Side-chain replacements in a minibinder against FliS

Let us begin with an arginine. It stands on a helix of our target, the flagellar export chaperone FliS from the Bacteroidota/Chlorobiota group, and acidic side chains of our 74-residue minibinder gather around it. Further along the site lie a hydrophobic strip bordered by lysines and a loop bearing a tyrosine. Every structure and binding effect we discuss is computed, not measured in a laboratory.

Here is the target: MKNPHLKYQQQTVMNASPMKIVVKLYDLAIQASWREDDKRLREILSTLIKGLNFDYEISGQLFSLYQYCQELSRKGEYQEIRELLEPLRDAWEQAANTHPVAVGQ

And here is the starting binder: SSAKYKMLTKEEAEEAVKNGDYEALQAAINFAKLLLRVKKHMLAEDDNDEEEKEEIKEIMEIAKEYLKELEALQ

Each variant makes one replacement in the baseline, meaning the best binder so far, and is compared with it.

1. We start with E55F, on the binder's third helix, where Glu55 sits near the like charge of target Asp27. If phenylalanine is introduced, the predicted verdict for binding is severe impairment. The variant has no reliable placement on the target, so we can only suspect that the ring is too bulky here.

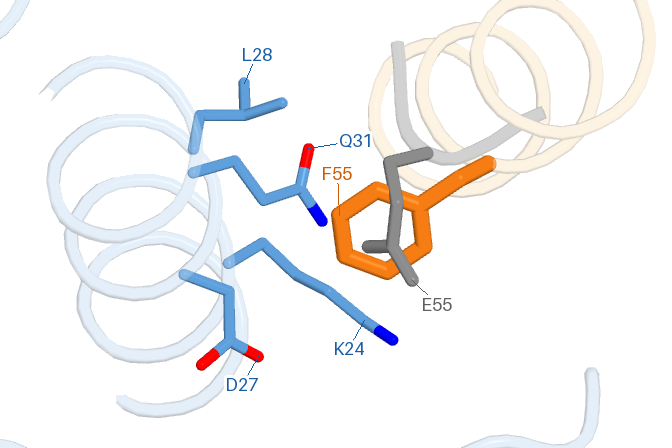
E55F laid onto the baseline pose, with the old side chain gray, the new one orange, and target Lys24, Asp27, Leu28 and Gln31 blue. In every panel, a dashed line is a polar contact in that particular model; only those that persist from model to model count as bonds in the text.

2. On the same helix, E52N replaces a glutamate that forms salt bridges with target Arg35 and Arg40, our opening arginine. We evaluate its effect on binding, and the computed call is strongly unfavorable. No dependable complex emerges. Asparagine is shorter and uncharged, and probably cannot hold those arginines as glutamate does.

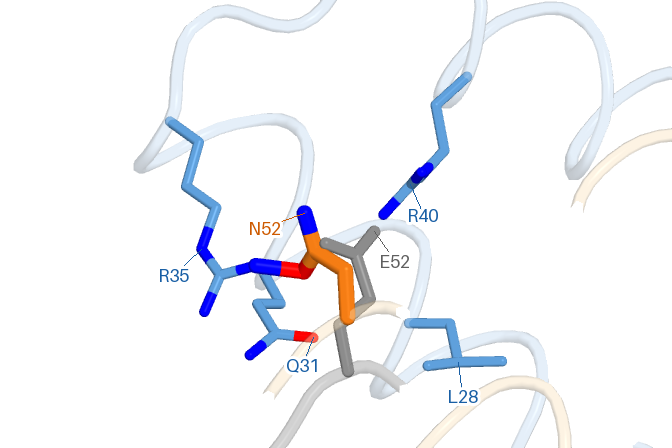
E52N with target Leu28, Gln31, Arg35 and Arg40.

3. E58Q, also on the third helix, changes a glutamate that is salt-bridged to target Lys24. Built from the baseline, this variant is predicted to be neither stronger nor weaker. Gln58 hydrogen-bonds to the lysine and rests against it, which may make up for the missing charge. Elsewhere, binder Met42 gains target Ile44, while binder Tyr66 loses target Ile21. We keep the glutamate.

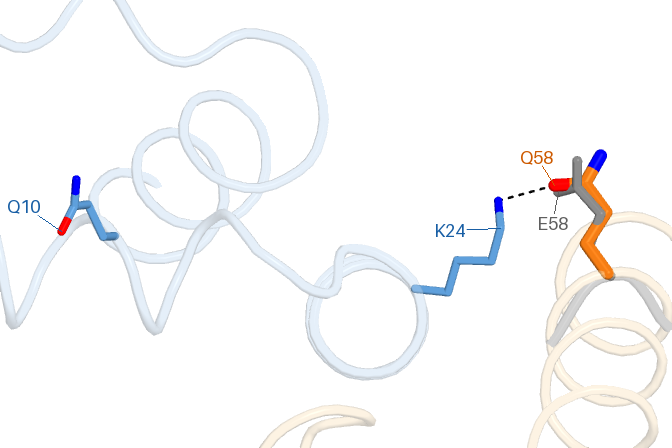
E58Q with target Gln10 and Lys24.

4. Now take E45W, in the loop between the binder's second and third helices. Glu45 pairs with target Arg40 but also lies near target Glu43. Against the baseline, tryptophan lowers predicted affinity. It lies against target Lys39 and Arg40, but that arginine loses its salt bridge to binder Glu52 and its contact with binder Met42. The new packing seems a poor exchange for the disturbed charge network.

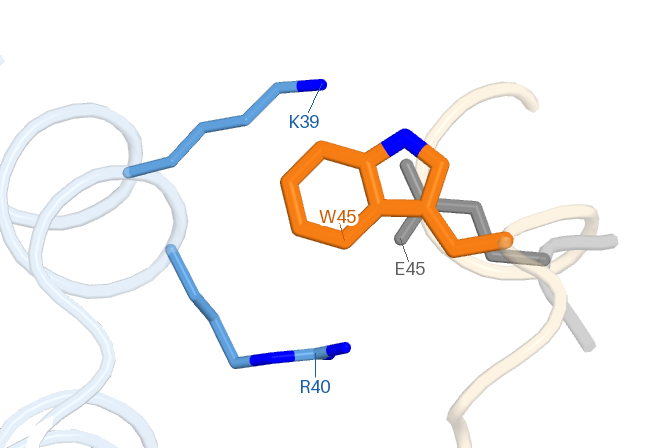
E45W with target Lys39 and Arg40.

5. K6Q falls in the binder's opening loop, where Lys6 touches target Asn53 and forms a salt bridge with target Asp55. Modelled binding with glutamine holds. The Asn53 contact survives and the salt bridge goes, which suggests that this charge pair contributes little. The baseline stays as it is.

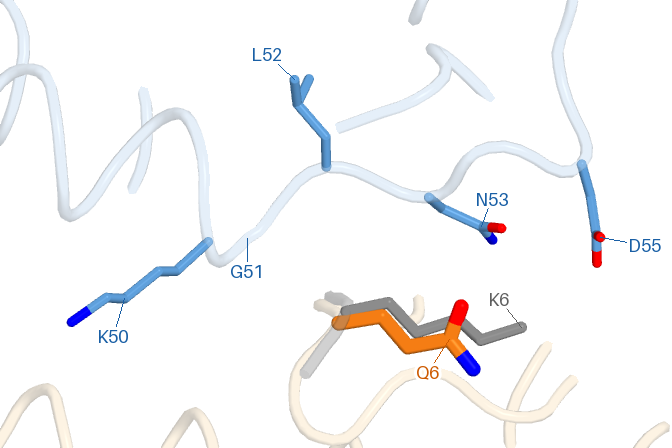
K6Q with the target stretch from Lys50 to Asp55.

6. With E55K we return to the binder glutamate beside target Asp27. If lysine is introduced, the expected verdict is a large impairment. We might have pictured a new salt bridge, but the binder finds no convincing position at all. Relieving the repulsion is apparently not enough, and a long lysine, like phenylalanine, may fit this space poorly.

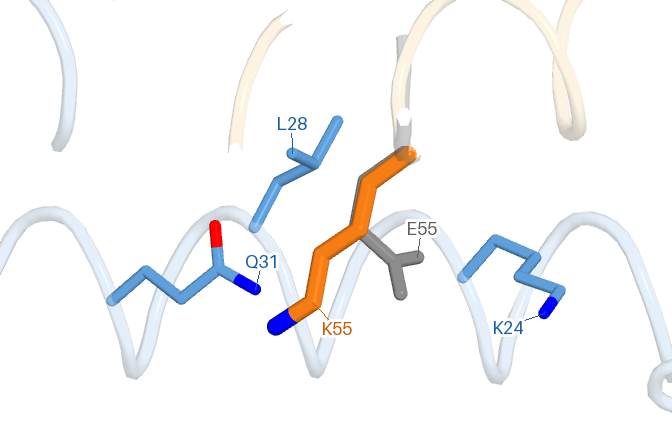
E55K laid onto the baseline pose, with target Lys24, Leu28 and Gln31.

7. E65D shortens a glutamate late in the third helix that has no steady contact with the target. On evaluation, the predicted effect on binding is neutral. Asp65 only grazes target Ala16, and binder Met7 loses touch with target Val22. The position seems peripheral, and we leave it unchanged.

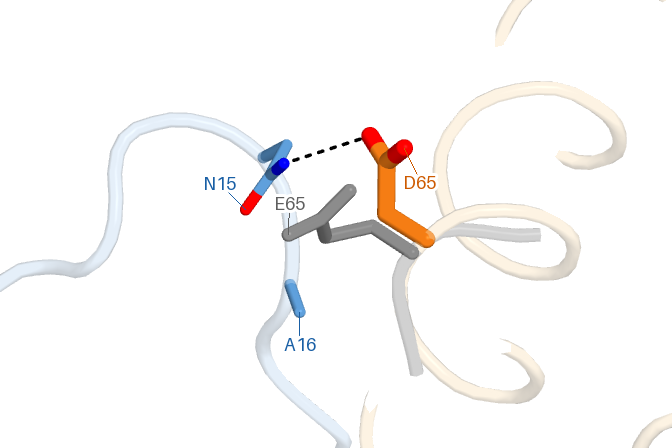
E65D with target Asn15 and Ala16.

8. E55T puts threonine in place of the glutamate near target Asp27. Built from the baseline, this variant is predicted to be much the stronger binder. Thr55 nestles against target Lys24 and Leu28 and hydrogen-bonds to target Gln31. Binder Lys39 and Glu51 also gain contacts, with Leu28 and Gln31 respectively, though binder Val38 loses target Glu43. Phenylalanine and lysine remove the negative charge too, so threonine's advantage probably lies in being compact, with a methyl for packing and a hydroxyl for bonding. We carry E55T forward.

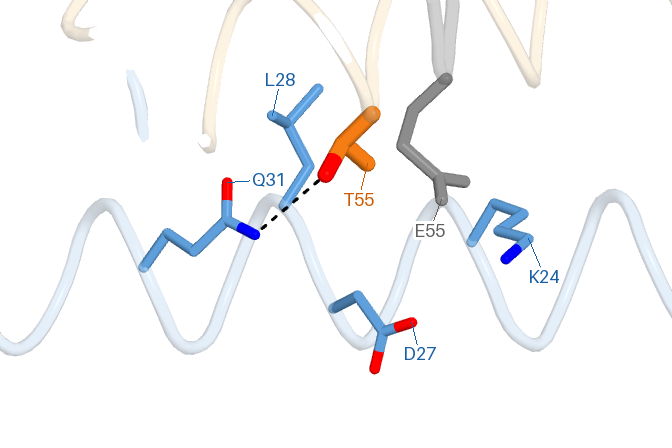
E55T with target Lys24, Asp27, Leu28 and Gln31.

9. One helical turn along comes I59L. In our new baseline, Ile59 lies against target Lys24, Leu25 and Leu28. Relative to that design, leucine raises computed affinity. It keeps Lys24 and Leu25 and trades Leu28 for target Ile21, while binder Met7 and Tyr66 let go of target Val22 and Pro18 respectively. The two side chains are the same size, so the likely cause is shape, with leucine branching further from the backbone. I59L joins the baseline.

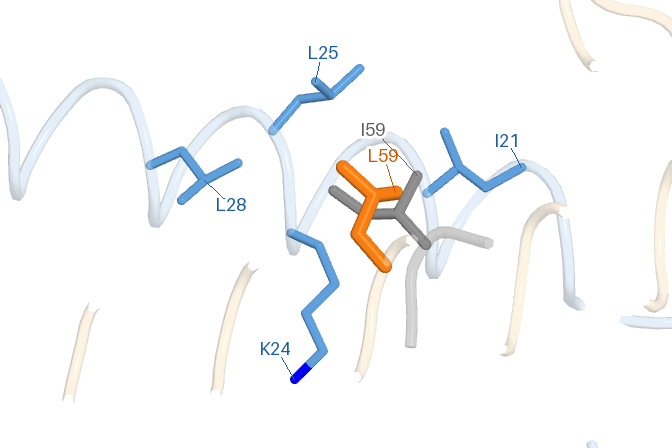
I59L with target Ile21, Lys24, Leu25 and Leu28.

10. Another turn along, I62H replaces an isoleucine seated among target Ser17, Lys20, Ile21 and Lys24. Predicted binding with histidine worsens sharply, and no trustworthy arrangement of the two proteins appears. Lysines have hydrocarbon stems beneath their charged tips, so this patch plausibly suits an aliphatic side chain better than a polar ring.

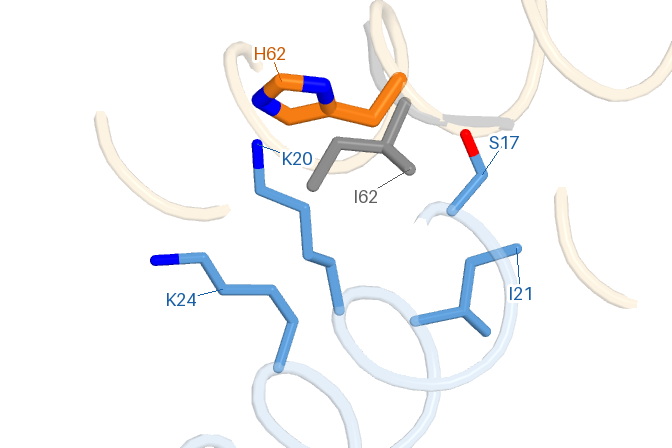
I62H laid onto the baseline pose, with target Ser17, Lys20, Ile21 and Lys24.

11. E12V takes us to the binder's first helix, where Glu12 leans on target Tyr56 and hydrogen-bonds to it. If valine is introduced, the computed verdict is heavy impairment. The binder's placement becomes uncertain. Valine's side chain cannot make that hydrogen bond and is less at home in a helix, and either could matter.

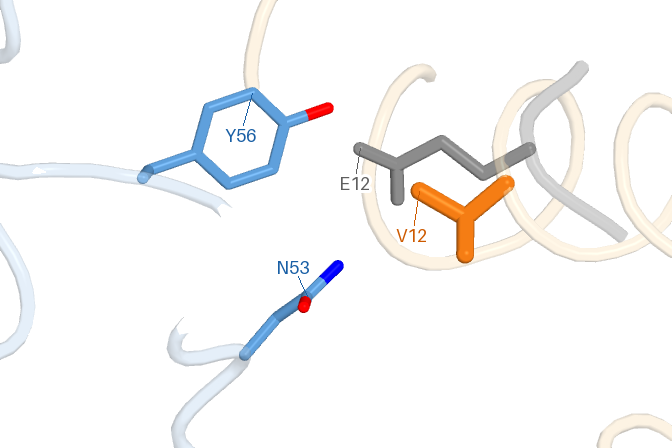
E12V laid onto the baseline pose, with target Asn53 and Tyr56.

12. L59F enlarges the binder leucine that meets target Ile21, Lys24 and Leu25. We evaluate it, and the predicted call for binding is very unfavorable. The binder shifts, and Phe59 touches target Gln94 instead. Binder Asp47, Glu51 and Ile56 lose their respective contacts with target Arg35, Gln31 and Leu28. The ring presumably exceeds the room that leucine fills.

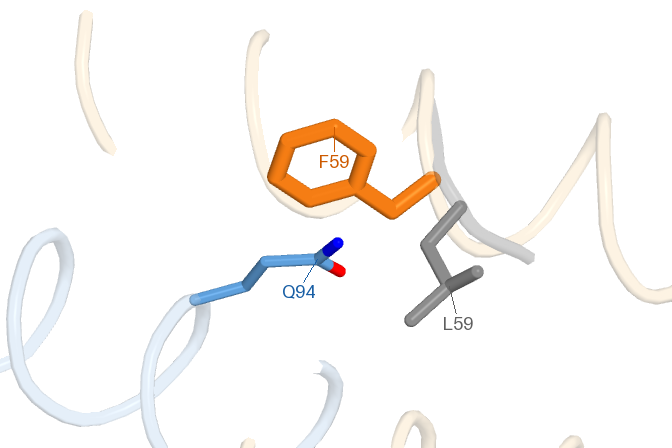
L59F with target Gln94, the old binder laid onto the new pose.

13. Back on the first helix, E11F replaces a glutamate that only brushes target Thr12, Val13 and Met14. Made from the baseline, this variant is expected to be by far the weaker binder. It yields no well-defined complex, and the glutamate's faint contacts do not explain so large an effect.

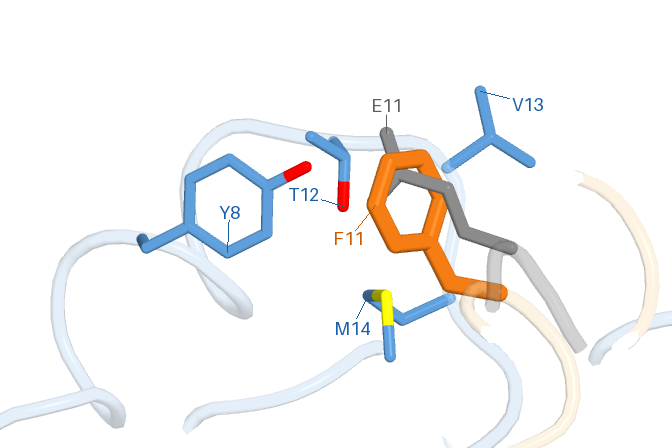
E11F laid onto the baseline pose, with target Tyr8, Thr12, Val13 and Met14.

14. E58Q comes up again, now in a binder carrying Thr55 and Leu59. Here Glu58 lies along target Lys24 and pairs with its charge. Glutamine keeps predicted affinity at about the baseline level. Once more it preserves the packing and offers a hydrogen bond, which appears to be an even trade. Glu58 stays.

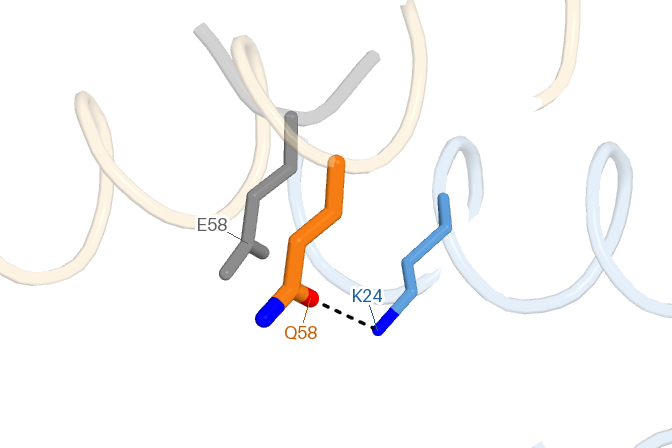
E58Q with target Lys24.

15. K6I changes the binder's loop lysine, which in this baseline simply touches target Asn53. Modelled binding with isoleucine worsens greatly. Yet Ile6 retains that contact and adds a backbone hydrogen bond to target Gly51, so the contacts leave the result unexplained. Since glutamine is tolerated in the starting design, perhaps this loop prefers a flexible, polar side chain.

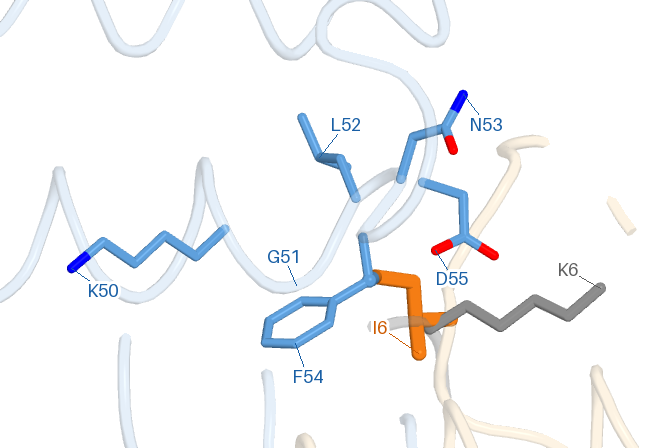
K6I with target Lys50 through Asp55, the old binder laid onto the new pose.

16. On the second helix, F31I replaces a ring that covers target Thr47, Lys50 and Gly51. If isoleucine is introduced, the predicted verdict is a major loss of binding. Ile31 keeps Lys50 and Gly51 but misses Thr47. Binder Leu35 picks up that threonine and binder Tyr66 regains target Pro18, apparently without compensating. A broad ring probably covers the surface over a glycine better.

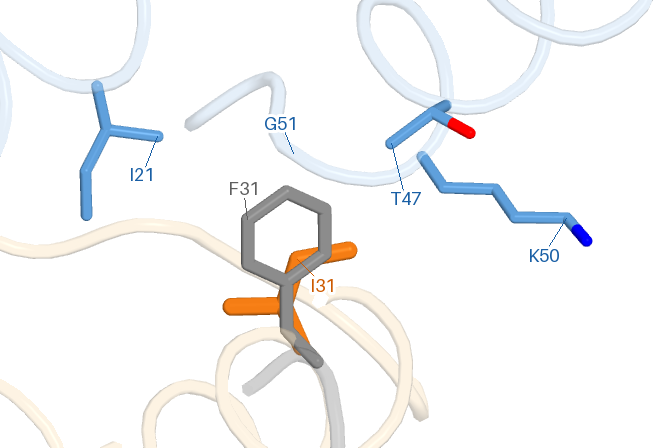
F31I with target Ile21, Thr47, Lys50 and Gly51.

17. Further along that helix, K39L replaces a binder lysine resting on target Leu28. Evaluated for binding, it receives a favorable prediction. Leu39 itself hardly reaches Leu28. However, binder Val38 and Met42 now meet target Glu43, and Met42 gains a backbone hydrogen bond with target Arg40, while binder Asp47 loses one with target Arg35. The benefit may be indirect, through the way the helix settles. We carry K39L forward.

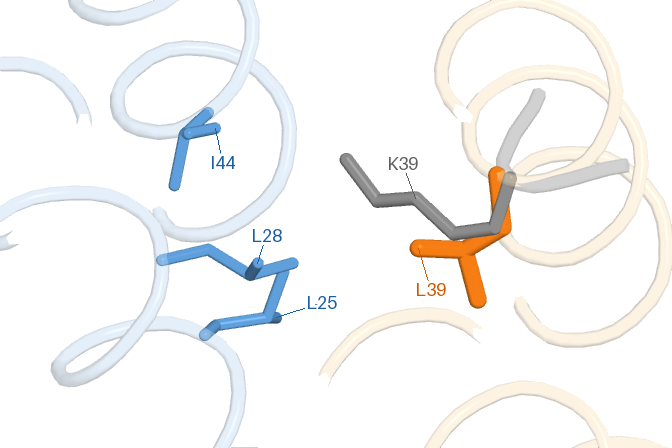
K39L with target Leu25, Leu28 and Ile44.

18. L39Y exchanges that leucine, with its light touch on target Leu28, for tyrosine. Built from the updated baseline, this variant is computed to be a far weaker binder. Tyr39 reaches both target Leu25 and Leu28, and binder His41 gains a hydrogen bond to target Glu43. But binder Glu52 loses its salt bridge to target Arg40, and binder Met42 and Glu51 part from target Glu43 and Gln31 respectively. The larger ring seems to gain its contacts at its neighbors' expense.

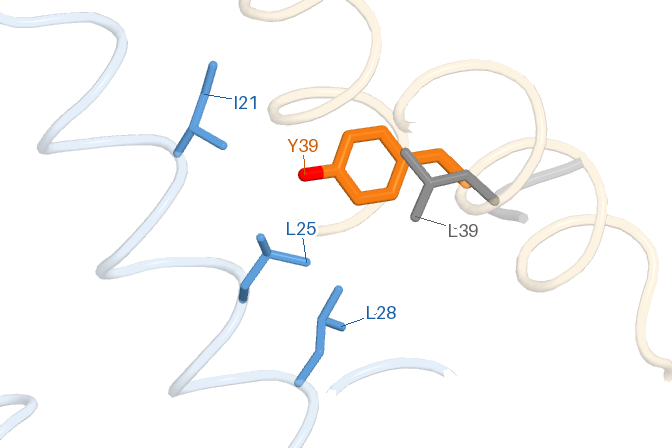
L39Y with target Ile21, Leu25 and Leu28.

19. E58D shortens the third-helix glutamate paired with target Lys24. Compared with the baseline, aspartate leaves expected affinity about where it is. The salt bridge persists, presumably because the flexible lysine can accommodate either length. We retain the glutamate.

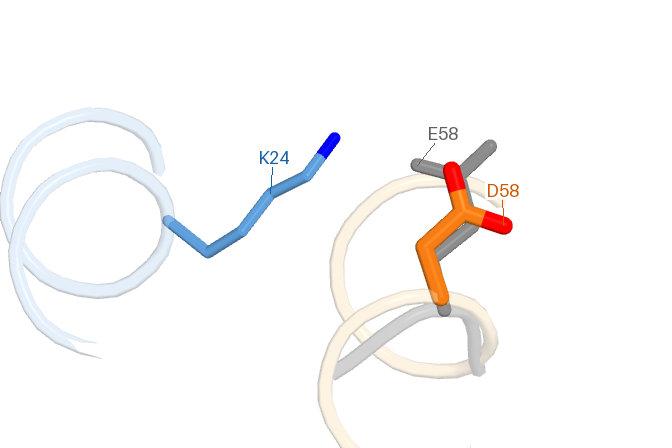
E58D with target Lys24.

The best design of the series therefore carries E55T, I59L and K39L, and it is predicted to bind far better than the starting binder.

Here is its sequence: SSAKYKMLTKEEAEEAVKNGDYEALQAAINFAKLLLRVLKHMLAEDDNDEEEKETIKELMEIAKEYLKELEALQ

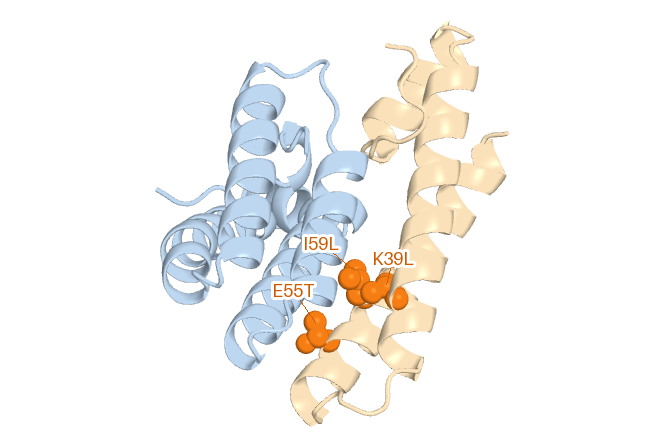
The whole final complex, with the target pale blue, the binder pale orange, and the side chains from K39L, E55T and I59L as orange spheres.

So what does this target want from a binder? Along the strip formed by target Ile21, Leu25, Leu28 and the stem of Lys24, the predictions favor modestly sized side chains. On the binder, that means a compact threonine at 55 that can hydrogen-bond to target Gln31, leucines at 59 and 39, and isoleucine at 62. Aromatic rings fare badly at all of these positions, as does lysine at 55. Where a ring is favored is binder position 31, over target Thr47, Lys50 and Gly51.

Around this core, the predictions favor keeping binder Glu52 and Glu45 facing the target's arginines, Glu12 against target Tyr56, and Glu11 for reasons the contacts do not reveal. There is more freedom at binder position 58, where glutamate, aspartate and glutamine all serve, and at 65, which accepts either acid. Position 6 takes lysine or glutamine, but isoleucine is best avoided. Above all, the predictions favor a side chain that fits its space and preserves its neighbors' interactions over one that merely touches more of the target.